The site on this probable chorismate pyruvate-lyase from Gammaproteobacteria poses a mixed chemical problem. Aromatic rings lie close to arginines and exposed backbone, so a binder has to cover greasy surface without leaving polar groups buried and unpartnered.

Target sequence: MNQTGFGRHRREPHWHSPTAVQQARVPAQRLDWLLDNGSLTRRLVAACEGVFQVAPLGQGWRRPLLNEAGVLGMRPAHYAWVREVHLLCGKQPWVFARTVIPPHTLGGRRRRLARLGNKPLGAVLFADCSMRRSPVQIARLRPGQWLFDAATAPLAETPAEIWGRRSLFYLDGHPLLVNEIFLPGLGE

The starting design is a 63-residue minibinder with two helices: MTEKERRAVRRKELEAEGEELFVQYAAVPRRVMAAGKETDETVQESDDIMDKAFDVLDQMNAL

Computed backbone of the complex, before any changes:
């Protein structure tokens, strides 16, 4: 039986506002992580009893996902700067983070976003006085979606579902998108 | 090799070149930190690397 007309990169999460109905679908131990308007990095450091680390998975010019291009106002065929990391407590992946930055955002002082290396992005964003943040959107992720597969690829066991959030951040009025996918090990 | 195949090979080469440039770009601040100062030369080096990265982007967008 053939798949219904969609390719693998076209299977994308459904991002939505966290209405009361949508929040009721979220596992209780994830909801306050998804809705926290503070620095995720700072919260992860505080929750981690081990050593917090950023494990870079890759960075470079990549085409955004269609939903990402849409929310960023980009043409889908054009490349953005993309960075993917795991945020670790000890050796355990707690969060997969995917940052998508349109090239026009990487001008002037904002070019430093492309040289984070193993530094947490949140430390840079929340220290910047020009920073503005959109309301968070949330999504359930499942196997076969590109973002799910990317987030879970290094895990020993593939979960049946995970939850993520995304926000637009603005520096000097220029947008970037941060996706944060909460992995099963979070808080352990 | 078809034109479509040549474009795909070139795209992968440009993606790899861009990744290498971003690795170099991230390395400059670490050398500045180790040396304890930023100079006009390290600022220019960073600008040159980023200019090359945007040249790669332009080529990728033109494929």
């Amino acid at each position: 039986m053939n798949q219904t007309g969609f390719g693998r990169h076209r299977r994308e999460p459904h991002w939505h506002s966290p209405t009361a109905v949508q929040q009721a679908r979220v596992p209780a131990q994830r909801l306050d992580w998804l809705l926290d308007n503070g620095s995720l990095t700072r919260r992860l450091v505080a929750a981690c009893e081990g050593v917090f680390q950023v494990a870079p998975l890759g960075q470079g010019w990549r085409r955004p996902l269609l939903n990402e291009a849409g929310v960023l106002g980009m043409r889908p065929a054009h490349y953005a700067w993309v960075r993917e990391v795991h945020l670790l407590c000890g050796k355990q992946p707690w969060v997969f983070a995917r940052t998508v930055i349109p090239p026009h955002t990487l001008g002037g002082r904002r070019r430093r976003l492309a040289r984070l290396g193993n530094k947490p992005l949140g430390a840079v964003l929340f220290a910047d006085c020009s920073m503005r943040r959109s309301p968070v959107q949330i999504a359930r992720l499942r196997p076969g979606q590109w973002l799910f597969d990317a987030a879970t690829a290094p895990l020993a066991e593939t979960p049946a579902e995970i939850w993520g959030r995304r926000s637009l951040f603005y520096l000097d009025g220029h947008p970037l998108l941060v996706n944060e996918i909460f992995l099963p090990g979070l808080g352990e | 090799m078809t034109e479509k195949e040549r474009r795909a090979v070139r795209r992968k080469e440009l993606e790899a070149e861009g990744e290498e440039l971003f690795v170099q770009y991230a390395a400059v601040p670490r050398r500045v930190m180790a040396a304890g100062k930023e100079t006009d030369e390290t600022v220019q080096e960073s600008d040159d690397i980023m200019d090359k990265a945007f040249d790669v982007l332009d080529q990728m967008n033109a494929l």

All structures and changes in binding here are computed, not measured. Each design is compared with the parent sequence, the best so far, and its swaps carry forward only where stated.

F22P+A26H alters binder Phe22, which lies against target Gln59, Gly60, Trp61, Trp81 and Ala114, and binder Ala26, which meets target Arg115. The model expects binding to fall sharply. No reliable bound structure emerges. Proline probably disrupts the first helix, though the two swaps are not tested separately.

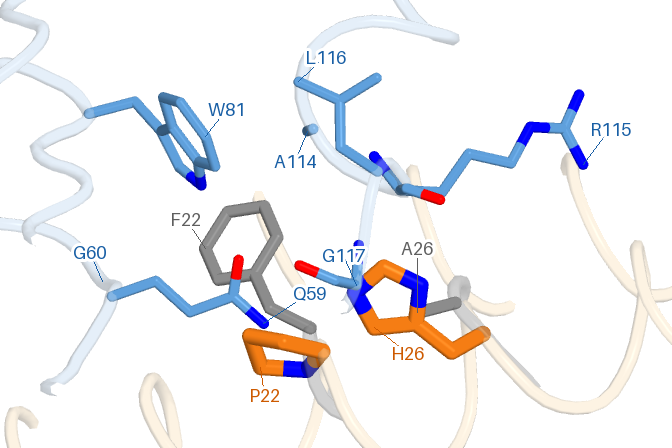
F22P+A26H overlaid on the parent pose near target Gln59, Trp81 and Arg115, with old side chains gray, new ones orange and target residues blue. Each close-up shows one of several predicted models, with close polar atoms joined by dashes; the text follows the consensus of the predictions, so the two can differ.

G18L adds a side chain at binder Gly18, which has no steady target contact. The mutant is classified as strongly affinity-reducing in the prediction, and its placement is uncertain. Leucine may lack room in this parent, one turn from the binder's bulky Phe22.

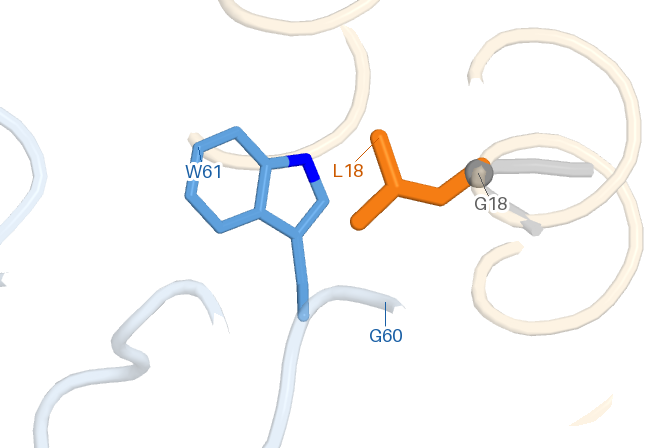
G18L overlaid on the parent pose beside target Gly60 and Trp61.

Y25D+F54H replaces two binder rings: Tyr25, against target Arg111, Ala114 and Arg115, and Phe54, against target Trp61 and Pro103. Checked in silico, it looks like a major downgrade, with no dependable docking. Making both patches more polar at once may sacrifice too much packing.

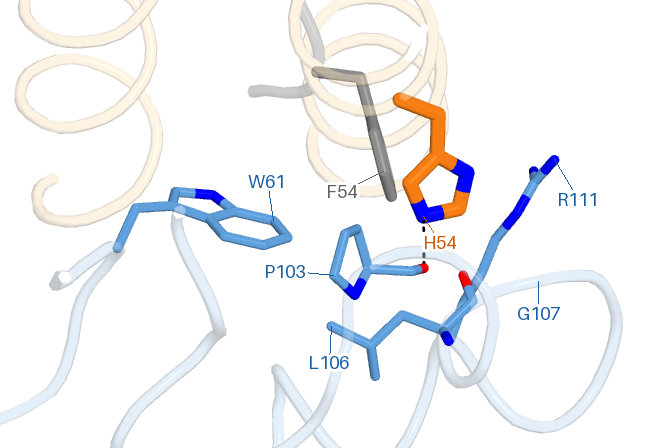
F54H near target Trp61, Pro103, Leu106 and Arg111.

N61I replaces binder Asn61, which hydrogen-bonds to the backbone of target Tyr79. This variant is predicted to bind far worse, and the model cannot place it with confidence. A branched, nonpolar side chain may be a poor neighbour for exposed backbone.

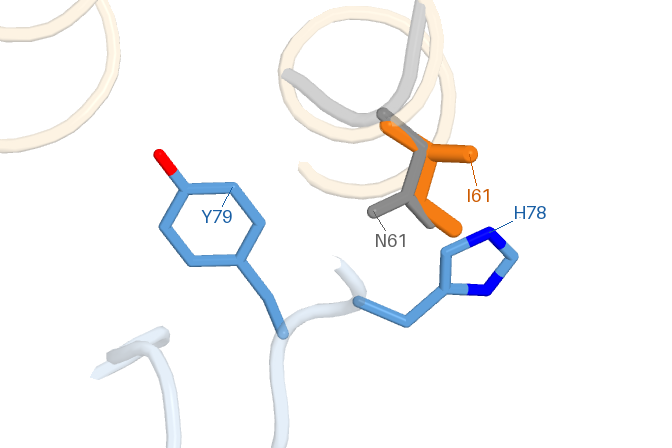
N61I overlaid on the parent pose beside target His78 and Tyr79.

M60R changes binder Met60, which rests on target Trp61 and Tyr79. The model expects a steep fall in binding and finds no convincing complex. The likely cost is putting a charge where methionine covers aromatic surface.

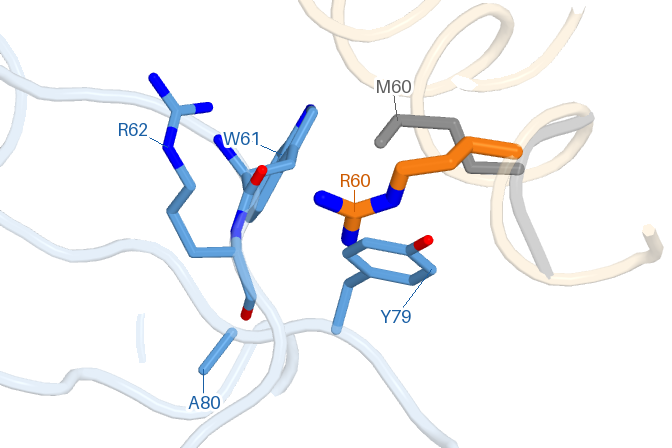
M60R overlaid on the parent pose near target Trp61, Arg62 and Tyr79.

M50E puts an acid in place of binder Met50, which lies along target Arg111. Its computed classification is strongly affinity-reducing, and the binding geometry is unresolved. Any attraction to the arginine apparently fails to repay the loss of nonpolar packing.

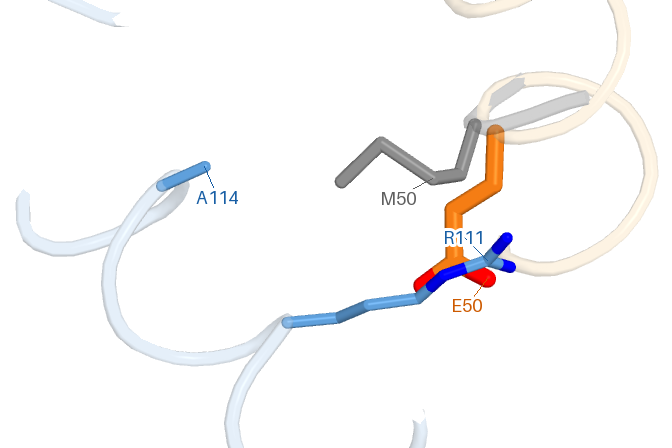
M50E overlaid on the parent pose beside target Arg111 and Ala114.

F22I+V23R changes binder Phe22, seated by target Trp61 and Trp81, and binder Val23, which grazes target Gln59. In silico, this looks like a severe downgrade, with no trustworthy pose. Isoleucine's branching or arginine's bulk and charge could be responsible.

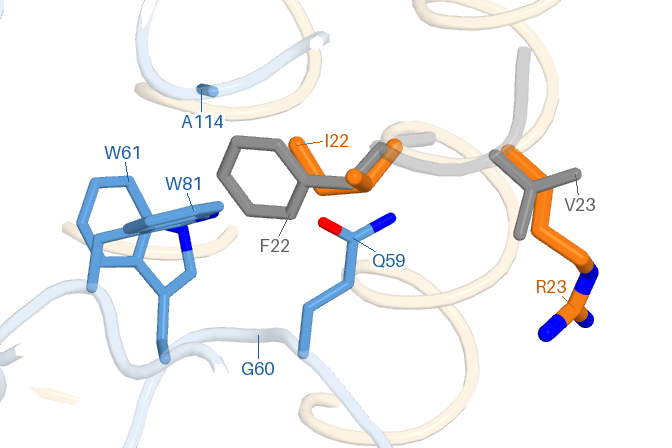
F22I+V23R overlaid on the parent pose near target Gln59, Trp61 and Trp81.

E19A+A53Y alters binder Glu19, in marginal contact with target Gln59 and Arg62, and binder Ala53, whose backbone hydrogen-bonds to target Trp61. The variant is expected to bind much worse. No clear arrangement emerges. Tyrosine plausibly crowds the tryptophan, although losing the acid may also matter.

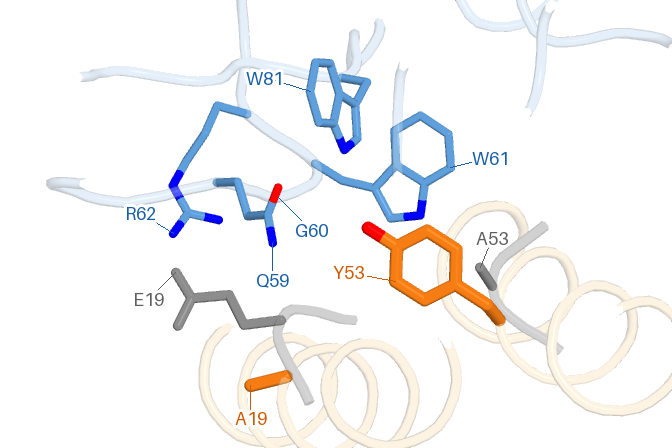
E19A+A53Y overlaid on the parent pose near target Gln59, Trp61, Arg62 and Trp81.

V23N places an amide at binder Val23, which only brushes target Gln59. The model expects binding to rise, and this design becomes the parent sequence. Binder Asn23 hydrogen-bonds to that glutamine, which probably explains the gain, even as binder Asn61 loses its bond to the backbone of target Tyr79.

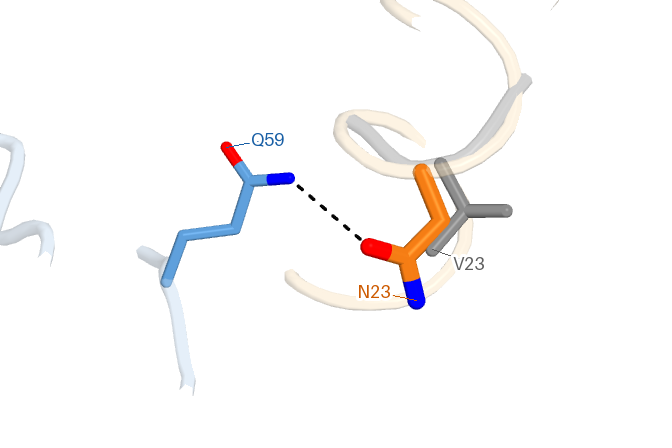
V23N beside target Gln59.

F22N removes the binder ring that spans target Gln59, Gly60, Trp61, Trp81 and Ala114. The predicted classification is roughly affinity-neutral, so the parent stays. In a shifted pose, binder Asn22 touches target Gly60 and hydrogen-bonds to the backbone of target Trp61. Binder Tyr25 trades target Arg111 and Arg115 for Trp81, and binder Asn23 loses its hydrogen bond. Gains and losses seem to cancel.

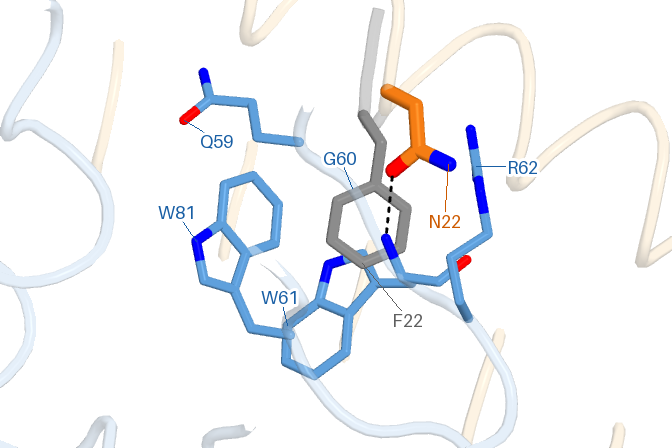
F22N near target Gly60, Trp61 and Trp81, with the old binder overlaid on the new pose.

G18L+F22N combines swaps at binder Gly18, which lacks a steady partner, and binder Phe22, which contacts both target tryptophans. Checked in silico, it looks like a large upgrade and becomes the parent sequence. The pose shifts: binder Leu18 covers target Trp61 and Tyr79, while binder Asn22 bonds to that tryptophan's backbone. Binder Tyr25 gains a bond to the backbone of target Ala114, and binder Arg11 no longer sits near the like charge of target Arg63. Binder Glu19 and Asn23 lose their links to target Arg62 and Gln59, respectively.

Since F22N alone is neutral, leucine makes the difference here, yet it fares badly in the starting design. The smaller residue at binder position 22 probably gives it room.

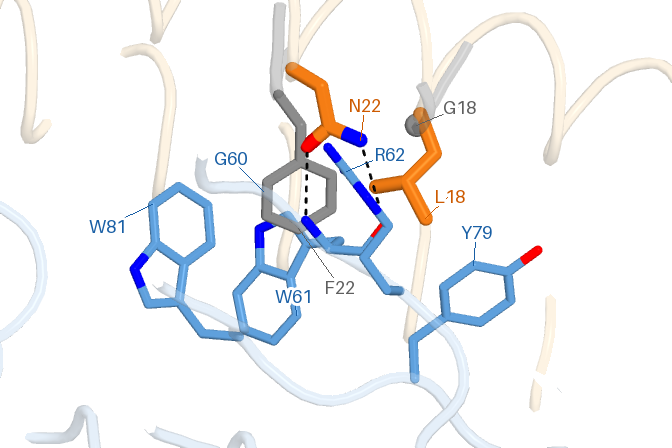
G18L+F22N near target Gly60, Trp61 and Tyr79, with the old binder overlaid on the new pose.

F54Y+L57V changes binder Phe54, nestled among target Trp61, Pro103, Leu106 and Arg111, and binder Leu57, against target Trp61, Tyr79 and Pro103. The modelled interface binds far worse. Binder Tyr54 gains a hydrogen bond to the backbone of target Leu106, but neither new residue contacts target Pro103. The lost packing likely outweighs the bond, though neither swap can be blamed alone.

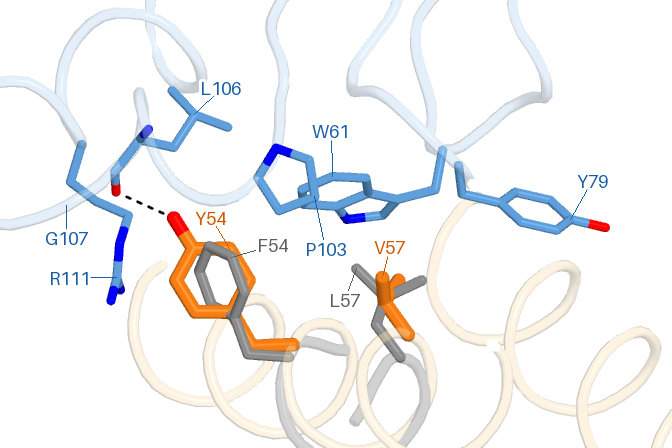
F54Y+L57V near target Trp61, Tyr79, Pro103 and Leu106.

A8K+A35G replaces two binder alanines that have no lasting contact with the target. The model expects binding to hold. Binder Glu38 picks up a contact with target Arg115, but neither new residue engages the target, which probably explains the indifference.

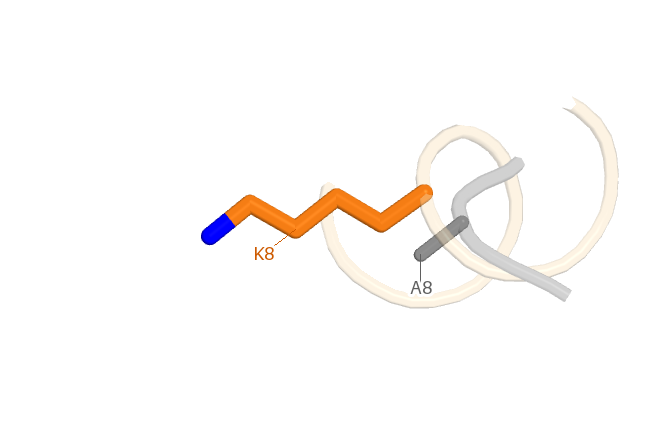
A8K, with no target residue close enough to draw.

A27K+N61H alters binder Ala27, which has no regular partner, and binder Asn61, now just skimming target His78. The mutant is computed to be about affinity-neutral. Binder His61 leans on that histidine and bonds to the backbone of target Tyr79, while binder Lys27 stays free. The added contacts seem worth little at this edge.

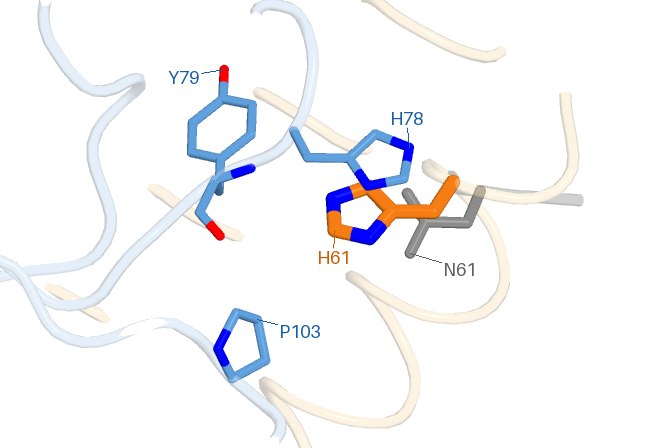
N61H near target His78, Tyr79 and Pro103.

P29T replaces binder Pro29, a first-helix residue in faint contact with target Gln59 and Gly117. In silico it looks like an upgrade, and it joins the parent sequence. Binder Thr29 hydrogen-bonds to target Gln59, and binder Met33, Glu38 and Asn61 settle against target Gly117, Arg115 and His78, respectively. Both the new bond and a more regular helix may contribute.

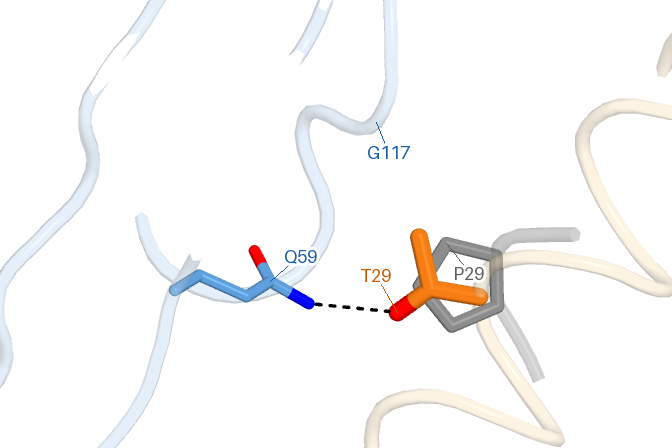
P29T beside target Gln59 and Gly117.

L18E introduces a charge at binder Leu18, which covers target Trp61 and Tyr79. The variant is predicted to bind about the same. Binder Glu18 still touches both rings, though binder Ala53 loses contact with the tryptophan. Glutamate's methylene groups may supply enough packing to stand in for leucine.

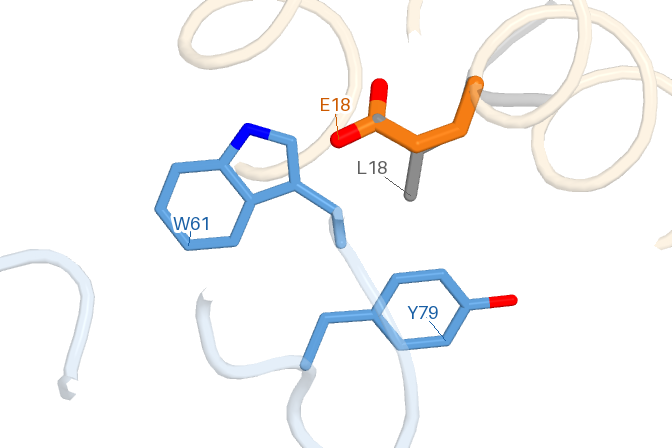
L18E beside target Trp61 and Tyr79.

Y25D replaces binder Tyr25, which now contacts target Trp81 and Ala114 and bonds to the latter's backbone. The model expects binding to hold. Binder Asp25 keeps the tryptophan contact and hydrogen-bonds to target Gln59, perhaps compensating for the ring. This casts suspicion on F54H in the earlier pairing, but the parent and pose have since changed.

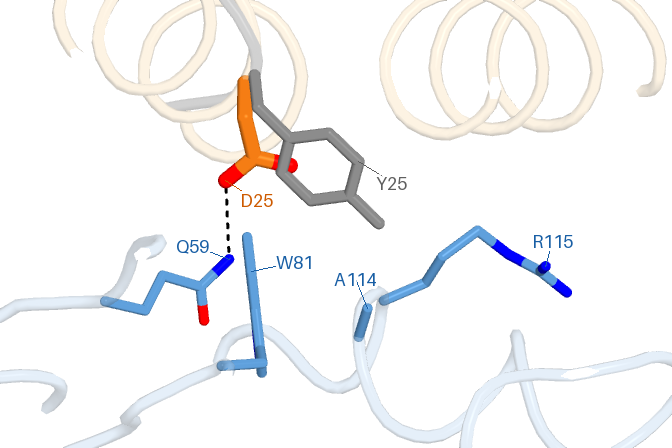
Y25D near target Gln59, Trp81, Ala114 and Arg115.

S46Y+D47N changes binder Ser46, against target Arg115, and binder Asp47, salt-bridged to target Arg111 and Arg115. Its predicted classification is approximately affinity-neutral. Binder Tyr46 lies against target Arg115, and binder Asn47 hydrogen-bonds to target Arg111. Together these may offset the missing salt bridges.

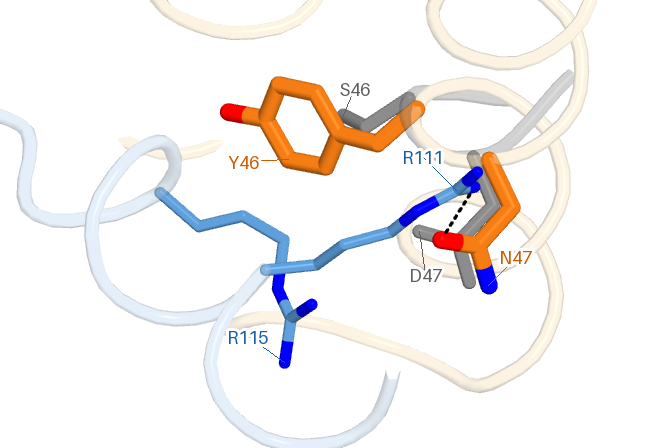
S46Y+D47N beside target Arg111 and Arg115.

The best design in the series carries G18L+F22N+V23N+P29T. It has a confidently modelled interface and is predicted to bind far better than the start.

Final sequence: MTEKERRAVRRKELEAELEELNNQYAAVTRRVMAAGKETDETVQESDDIMDKAFDVLDQMNAL

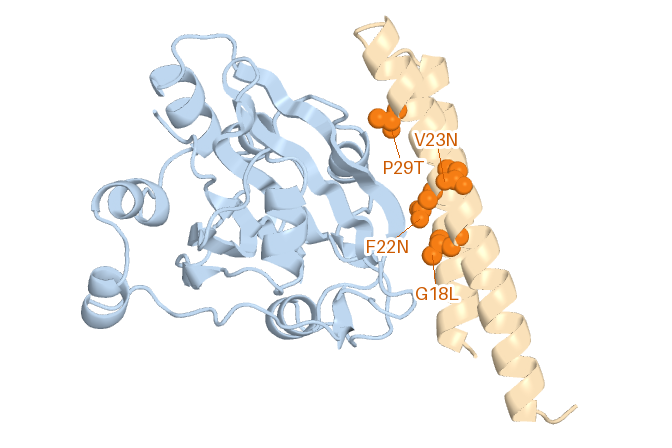
The whole final complex, with the target pale blue, the binder pale orange and side chains that differ from the start as orange spheres.

The predictions favor a binder that covers target Trp61, Tyr79, Trp81 and Pro103 with nonpolar side chains, supplied here by Met50, Ala53, Phe54, Leu57 and Met60 on the binder's second helix. On its first helix, they favor leucine or glutamate at 18 to lie across the target's rings, together with a compact asparagine at 22 that bonds to target backbone. Small polar residues near target Gln59 also help, first Asn23 and then Thr29, although only the threonine holds that bond in the final complex.

Around this core, binder Glu15, Glu38, Asp47 and Asp51 pair with target arginines, and binder positions 25, 46, 47 and 61 accept some polar alternatives in the later parents. The predictions disfavor the charges tried at binder positions 50 and 60, isoleucine at 61, and Leu18 alongside Phe22. On the weaker evidence of paired swaps, they also argue against proline or isoleucine at 22, a bulky ring at 53, and a more polar 54 or shorter 57.